A nanobody against a YodL-like protein

The target, a YodL-like protein from Bacillus coahuilensis, or possibly one domain of it: MWEKVAQKTFFEYELTLYQTEQFGDKKGYQLVHRDTILGSTHDFALEVLYKMLNVQDSIPADYKGRYVSTGDIVQIDEGRKGSTFYRLEVGGWNRINRIHLR

The starting nanobody: QVQLVESGGGLVQAGGSLRLSCAASGNISLVNEWGWYRQTPGSQRELVATINPFTAGGAGNTNYVDSVKGRFTISGDNAKNTVYLQMSSLKPEDTAVYYCNLLVYDLKRNKPEDYWGQGTQVTVSS

Co-folded model of the target and the binder:
Amino acid sequence: MWEKVAQKTFFEYELTLYQTEQFGDKKGYQLVHRDTILGSTHDFALEVLYKMLNVQDSIPADYKGRYVSTGDIVQIDEGRKGSTFYRLEVGGWNRINRIHLR
Amino acid sequence: QVQLVESGGGLVQAGGSLRLSCAASGNISLVNEWGWYRQTPGSQRELVATINPFTAGGAGNTNYVDSVKGRFTISGDNAKNTVYLQMSSLKPEDTAVYYCNLLVYDLKRNKPEDYWGQGTQVTVSS
């Protein structure tokens, strides 16, 4: 029986996905999904959410949003550390100011 | 679900080189990290090298234990679900069983899982 000899630190991230009603809208963001994701970095947590909601086999049965695409916003909540906001853009997720979540 | 098969170990003279391979088979969801670890009898398994996040060609973030820096190189081949450890300038103190570790995120279960290979013996003689 082996114990893990190298500890990997995991952070518990609360991710909230916001989408507008139609692709290309600049306002009217609404919460379409929330999940707790364990990961080592924000970048990995964002990749998990993206794949979870774009790979047919992993999409929750009650998910009602679009496939995750450019313009979508994710809030990562780290409890006492507060929240960080990302928008998916060409080339990947970019950190944005909360003011853009309209 | 995921099986890891290591290869490339063996007996080599000090100053020599070996290339270890670890191939994953099965349903691999999202790779978080590949790792190589080593263990000698009576000791705890220790980290040798890790690579994350993955990229095509295996040029992701790497980390090495100090005793192998400049001598060992970890790399990956995402198309083959394989990680490598290129070992150069080998020393008798590198003698150990080398284990491959794969940390994945299971998208359906929404949690991380890791897998270990069976280990491959590396013996470095003077």
């Amino acid at each position: 029986m082996w114990e893990k000899v190298a500890q990997k630190t995991f952070f518990e991230y609360e991710l909230t996905l916001y989408q507008t009603e139609q692709f290309g809208d600049k306002k009217g963001y609404q919460l379409v999904h929330r999940d707790t994701i364990l990961g080592s970095t924000h970048d990995f947590a964002l990749e998990v959410l993206y794949k979870m909601l774009n790979v047919q086999d992993s999409i929750p049965a009650d998910y009602k949003g679009r496939y995750v695409s450019t313009g979508d916003i994710v809030q990562i909540d780290e409890g006492r550390k507060g929240s960080t906001f990302y928008r998916l853009e060409v080339g990947g997720w970019n950190r944005i100011n909360r003011i853009h979540l309209r | 679900q995921v099986q890891l098969v290591e290869s490339g170990g063996g007996l080599v003279q000090a100053g020599g080189s070996l290339r270890l391979s670890c191939a994953a088979s099965g349903n691999i969801s999202l790779v978080n990290e590949w790792g190589w670890y080593r263990q000698t009898p009576g000791s705890q398994r220790e980290l040798v090298a890790t690579i994350n996040p993955f990229t095509a060609g295996g040029a992701g973030n790497t980390n090495y234990v100090d005793s192998v820096k400049g001598r060992f190189t970890i790399s990956g081949d995402n198309a083959k679900n394989t990680v490598y450890l290129q070992m150069s300038s080998l020393k008798p103190e590198d003698t150990a069983v080398y284990y491959c570790n794969l940390l994945v995120y299971d998208l359906k279960r929404n949690k991380p899982e890791d897998y270990w290979g069976q280990g491959t013996q590396v013996t470095v003689s003077s």

The site took in helical target residues, among them K4, F44, V48 and K51, the strand from D35 to L38, and loop residues such as K8 and F10. The nanobody met it mainly through CDR1 and CDR3. Numbering is sequential along each chain and follows no antibody scheme. All structures and binding effects here were computed from predicted models, and none was measured. Each round mutated the best design so far, called the baseline.

Round 1 made N52D in CDR2, and predicted affinity rose. The asparagine had only grazed target K8, whereas the aspartate formed a salt bridge with it. Placing a negative charge beside the lysine probably accounted for the gain, and D52 was kept.

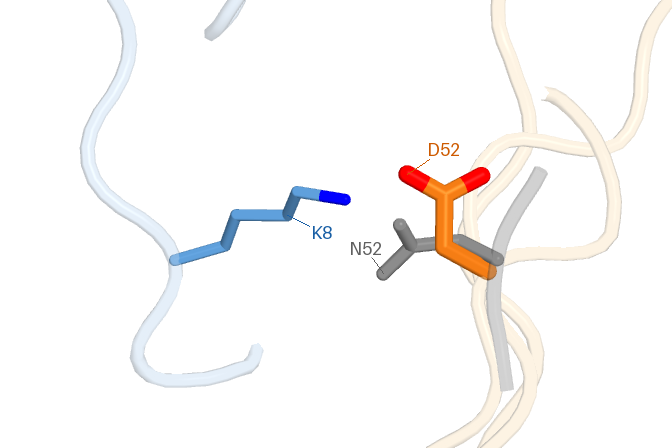
N52D beside target K8, with the old side chain gray, the new one orange and target residues blue. Each close-up shows one of several predicted models, with close polar atoms joined by dashes; the text goes by what most predictions agree on, which may be fewer bonds.

Round 2 combined N32S in CDR1 with Y105F and K108Q in CDR3, giving a far poorer predicted binder. N32 had contacted target K8 and F44, and K108 had rested on target D57 and S58. Y105 had packed against target I37, L38, F44 and V48 while hydrogen bonding to the L38 backbone. The variant could not be placed reliably, and no single mutation could be blamed.

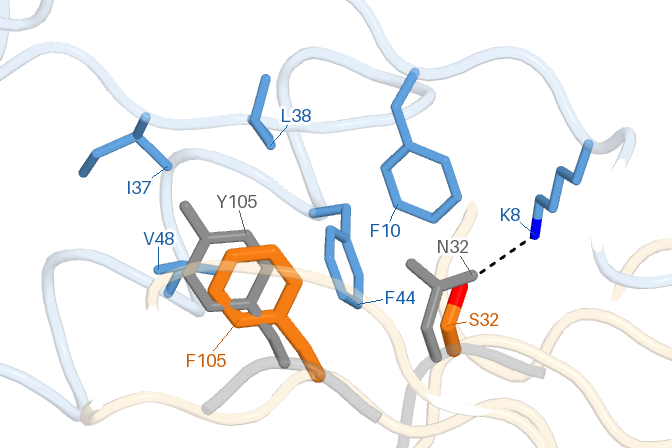
Y105F and N32S with target K8, I37, L38, F44 and V48.

Round 3 paired Y105D with L107A, and predicted affinity fell sharply. L107, also in CDR3, had lain against target V48, K51 and M52. No dependable binding mode emerged, plausibly because two large side chains on a mostly nonpolar surface had given way to a charge and a methyl group.

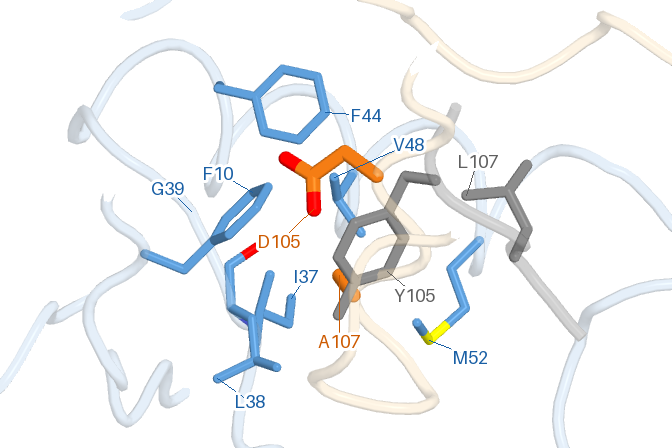
Y105D and L107A, laid onto the earlier pose, with target I37, L38, F44, V48 and M52.

Round 4 tried L107D, which was computed to be highly unfavorable. The model again settled on no clear arrangement. Although target K51 offered a positive charge, leucine's other partners were valine and methionine, which would poorly repay an aspartate for shedding its water.

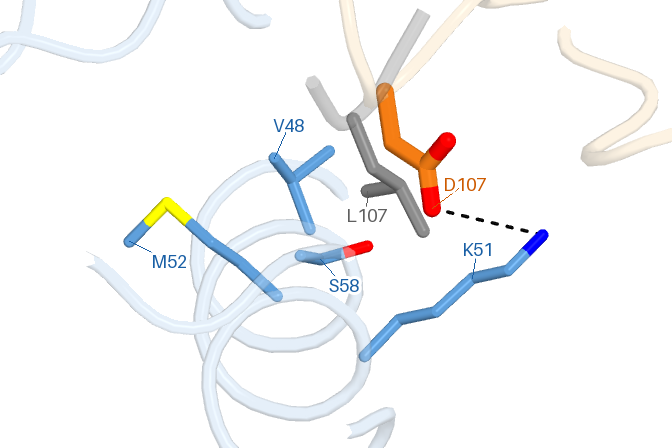
L107D with target V48, K51, M52 and S58.

Round 5 introduced L103F in CDR3, and the variant was predicted to bind much worse. Phenylalanine touched target K8 and F10 just as leucine had, and framework Y37 gained a contact with target A6. These contacts did not explain the loss.

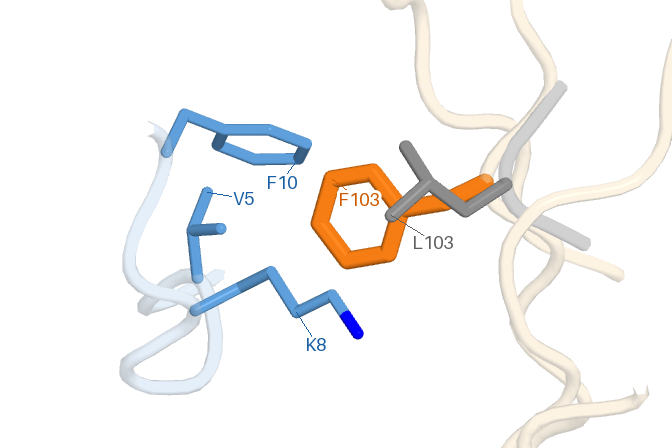
L103F with target V5, K8 and F10.

Round 6 made Y105A, yielding what was expected to be a far weaker binder. Alanine lacks both the ring that had packed between the target's strand and helix and the hydroxyl available for hydrogen bonding. The complex had no trustworthy pose, suggesting that the tyrosine served as an anchor.

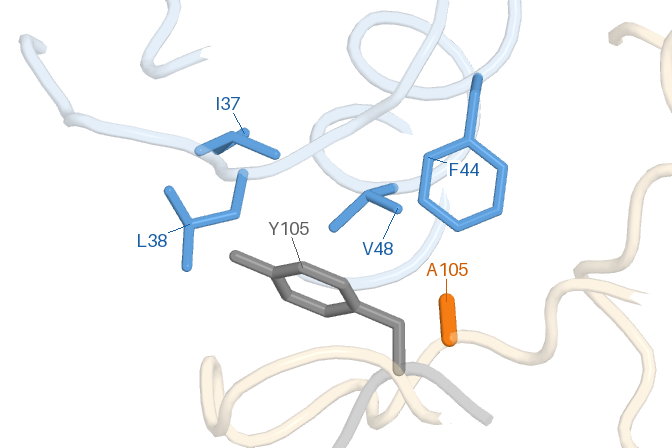
Y105A with target I37, L38, F44 and V48.

Round 7 tried L30V in CDR1 and produced a better predicted binder. Valine retained leucine's contacts with target F44, E47 and V48 and also touched K51. The shorter side chain may have seated the loop more comfortably against the helix. V30 joined the baseline.

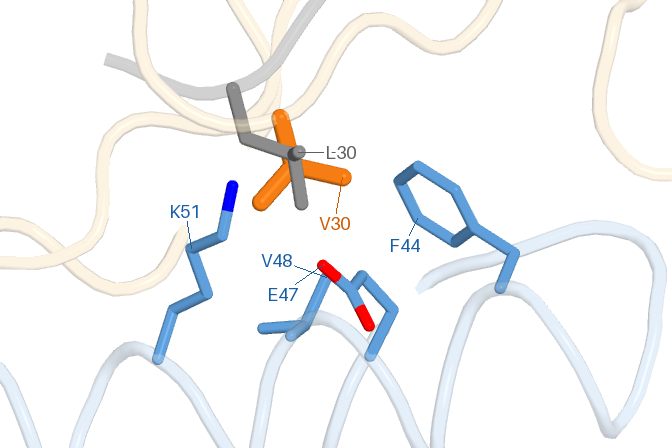
L30V with target F44, E47, V48 and K51.

Round 8 combined the reversion V30L with N32L, and predicted affinity fell. L30 touched the same target residues as V30, including K51, so that contact alone was unlikely to explain valine's advantage. L32 kept target F44 and added F10. The extra nonpolar contact brought no net benefit, though the two mutations' effects could not be separated.

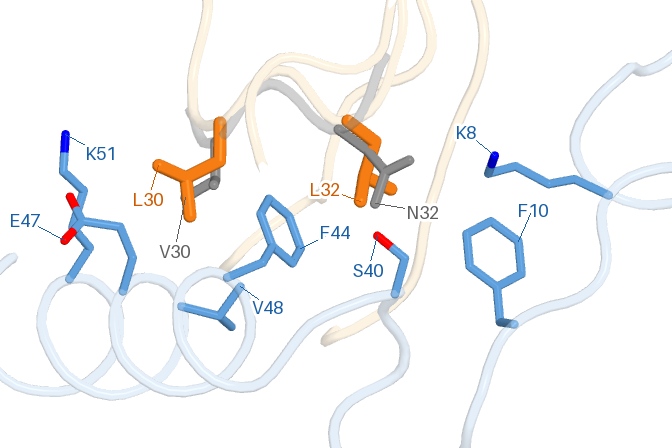
V30L and N32L with target F10, F44, E47, V48 and K51.

Round 9 brought V31I and N32S in CDR1 together with T55V in CDR2, a set computed to be favorable. S32 still lay on target F44, and its backbone now hydrogen bonded to target K8. I31, like the valine before it, only brushed F44, while V55 made a faint new contact with target T41. Nearby, the backbone of binder S29 bonded to target K51, and binder D52 showed its K8 salt bridge again, plus a hydrogen bond to target S40. This richer polar network may have helped, but the credit belonged to the set, and all three were kept.

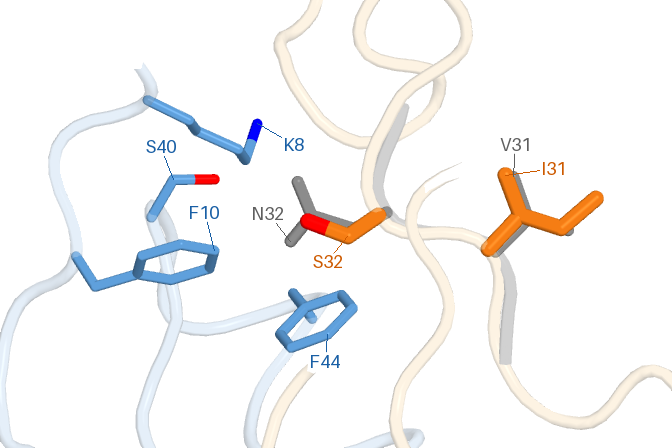
N32S and V31I with target K8, F10, S40 and F44.

Round 10 tested Y105W, and the result was a much poorer predicted binder. Tryptophan covered the same target residues but lost the hydrogen bond to the L38 backbone. Binder N110 and P112 also lost contacts with the target strand, and S29 its bond to target K51, although binder N101 gained one to target K4. The larger ring may have pushed its neighbors out of place.

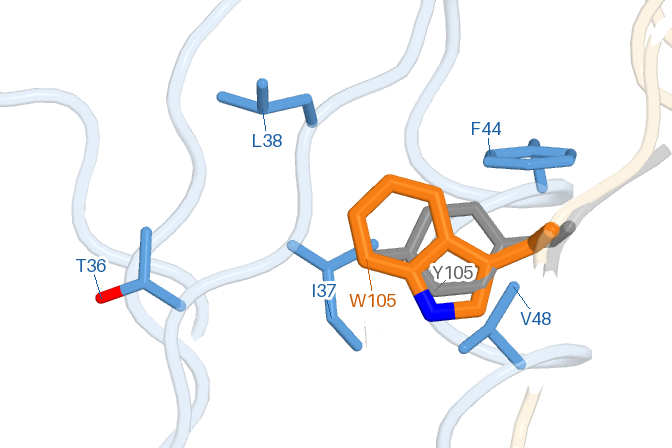
Y105W with target T36, I37, L38, F44 and V48.

Round 11 paired L103W with Y105M, and the variant was predicted to bind worse. W103 kept target K8 and F10, whereas M105 held only target F44 and V48, giving up the strand. Binder S32 lost its backbone bond to K8, and framework W116 gained contact with target A6. The decline was milder than with L103F, which argued against a simple size limit at position 103.

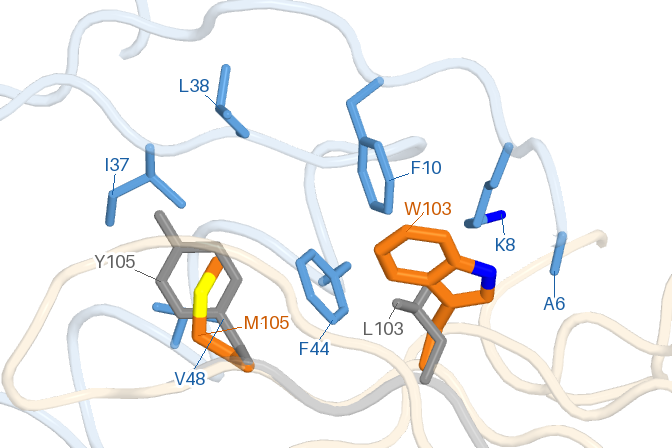
Y105M and L103W with target K8, F10, I37, L38, F44 and V48.

Round 12 made Y105N, and predicted affinity dropped steeply. No reliable complex was found. Asparagine can hydrogen bond, but it was probably too short and polar to replace tyrosine between the target's strand and helix.

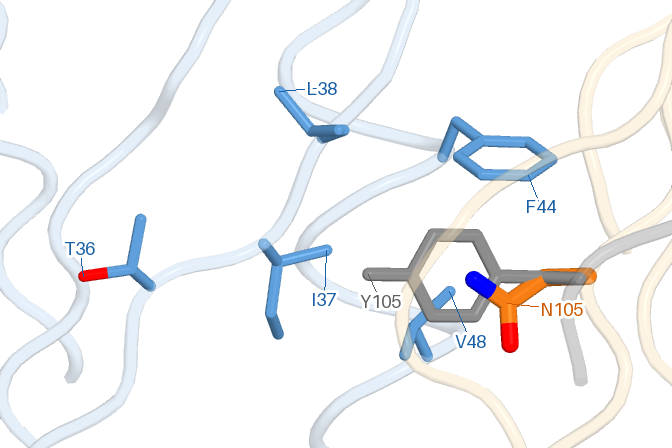
Y105N with target I37, L38, F44 and V48.

Round 13 combined G57A in CDR2 with R109K in CDR3, giving what was expected to be a stronger binder. Neither position touched the target consistently before or after, although binder D114 gained a hydrogen bond to the backbone of target V5. An indirect effect on loop shape was possible, but the contacts left the cause unclear. Both mutations entered the baseline.

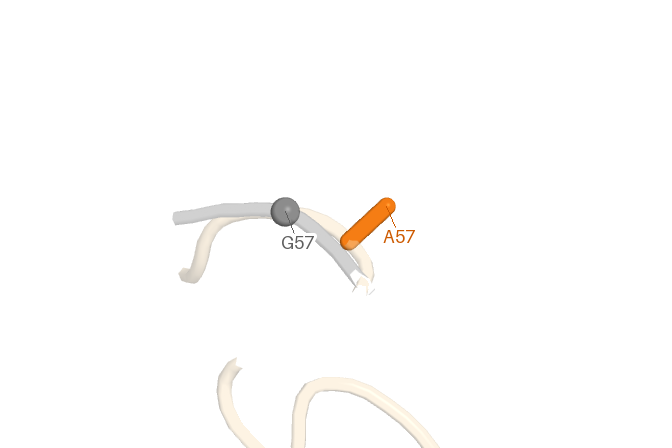
G57A, with no target residue close enough to be drawn.

Round 14 tried F54I in CDR2, which was computed to be unfavorable. Phenylalanine had lain across target D43, F44 and E47, while isoleucine made no lasting contact. Binder V30 picked up target K51, but hydrogen bonds from binder S29, S32 and D52 disappeared, suggesting that the ring had also steadied the neighboring contacts.

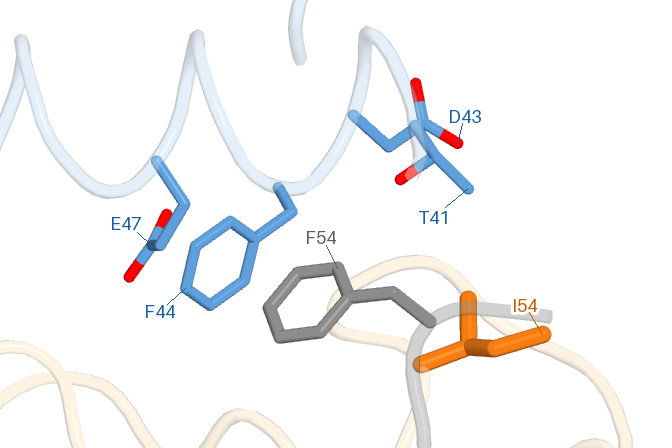
F54I with target D43, F44 and E47.

Round 15 introduced V30E, and the design was predicted to bind far worse. Glutamate formed a salt bridge with target K51 but gave up valine's packing on target F44, E47 and V48. The nanobody shifted, gaining contacts through its I31 and E33 while losing hydrogen bonds from its S29 and S32. The ion pair apparently could not make up for the lost fit.

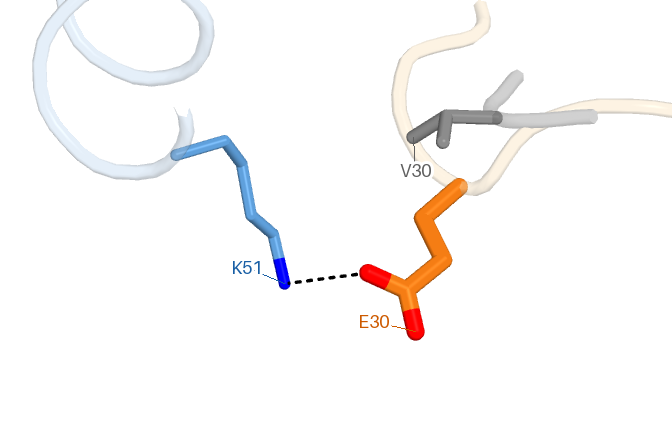
V30E with target K51, the old binder laid onto the new pose.

Round 16 made Y105F alone, and predicted affinity fell. The ring stayed on target I37, F44 and V48, and binder L107 gained contact with V48, but both the packing and the hydrogen bond to target L38 vanished. Since only the hydroxyl had been removed, that group seemed to matter in its own right.

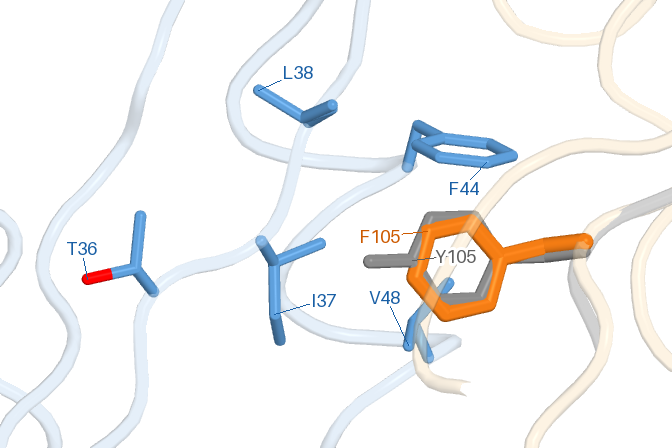
Y105F with target I37, L38, F44 and V48.

Round 17 tested W34R in CDR1, and predicted binding was essentially unchanged. Tryptophan had barely reached target K4, and arginine found no regular partner. Binder L103 lost contact with target V5 and K8 at no evident cost. Position 34 appeared peripheral, and the baseline kept its tryptophan.

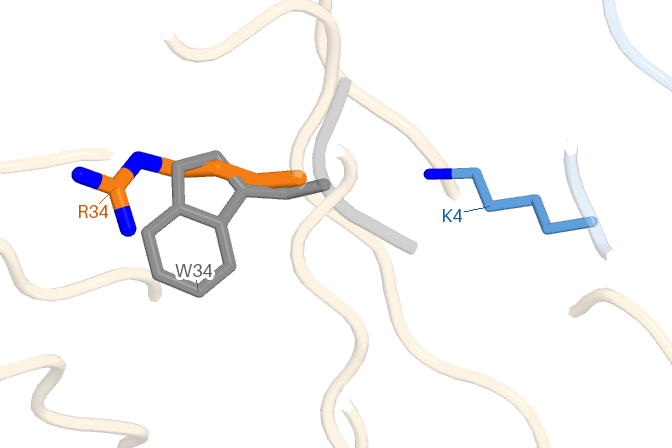
W34R near target K4.

Round 18 tried Y105L, producing a far poorer predicted binder. Leucine touched target L38, F44 and V48 but lost I37 and the backbone hydrogen bond. Other contacts rearranged, and binder E33 lost its salt bridge to target K8. Nonpolar character alone seemed insufficient here.

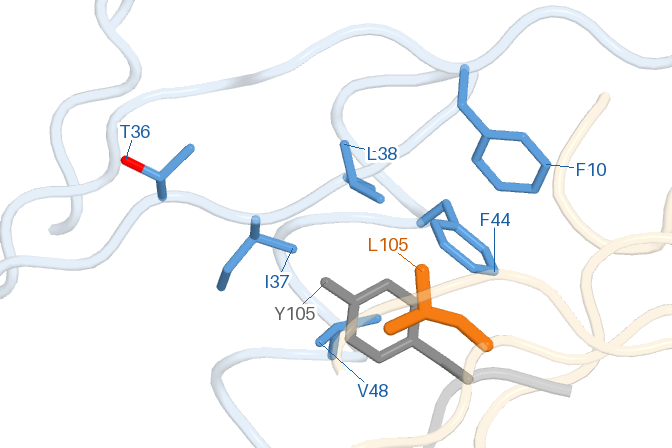
Y105L with target I37, L38, F44 and V48.

Round 19 made E33Y in CDR1, which was computed to be strongly unfavorable. Glutamate had formed salt bridges with target K4 and K8, whereas tyrosine merely lay against K8. The pose moved, and binder N101, L103 and D114 lost contacts with those lysines. The negative charge had probably helped hold this side of the interface in register.

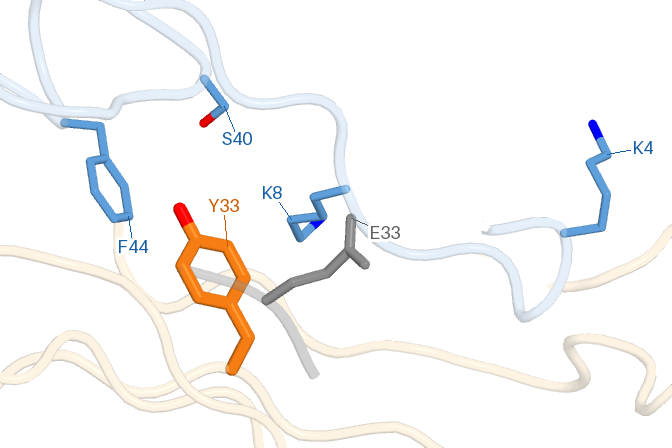
E33Y with target K4, K8, S40 and F44.

The best design was the baseline set in round 13, carrying L30V, V31I, N32S, N52D, T55V, G57A and R109K. It had a confidently modelled interface and was predicted to bind far better than the starting nanobody.

Its sequence: QVQLVESGGGLVQAGGSLRLSCAASGNISVISEWGWYRQTPGSQRELVATIDPFVAAGAGNTNYVDSVKGRFTISGDNAKNTVYLQMSSLKPEDTAVYYCNLLVYDLKKNKPEDYWGQGTQVTVSS

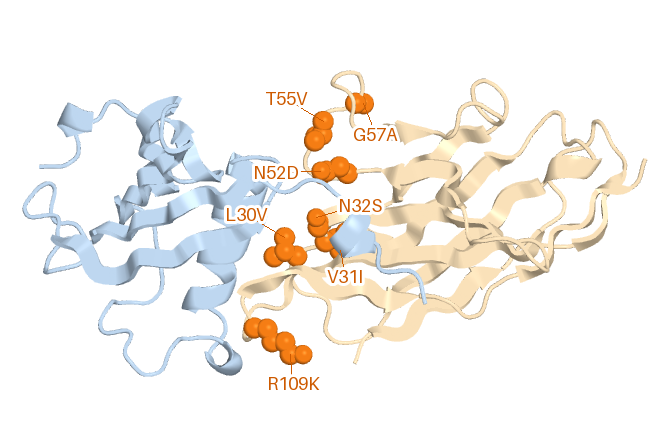
The final complex, target pale blue and binder pale orange, with side chains that differ from the start as orange spheres.

The predictions favored a nonpolar center with well-placed polar contacts around it. Binder position 105 called for tyrosine, which both packed on target I37, L38, F44 and V48 and hydrogen bonded to the strand, and every design that replaced it fared worse. Around it, the models preferred valine at 30 and phenylalanine at 54 against the target's F44 helix, leucine at 103 near target K8 and F10, and leucine at 107 near target K51 and M52. The target's K4 and K8 were best met by acidic side chains, with binder E33 pairing with both and D52 with K8, alongside an S32 that was never tested alone.

The changes to avoid, by these predictions, were removing the charge at binder position 33, losing the ring at 54, placing an aromatic residue at 103, and putting acids at 30 or 107. A nearby lysine was not enough to justify a negative charge, which paid off at a lightly engaged polar position and proved costly where it replaced nonpolar packing.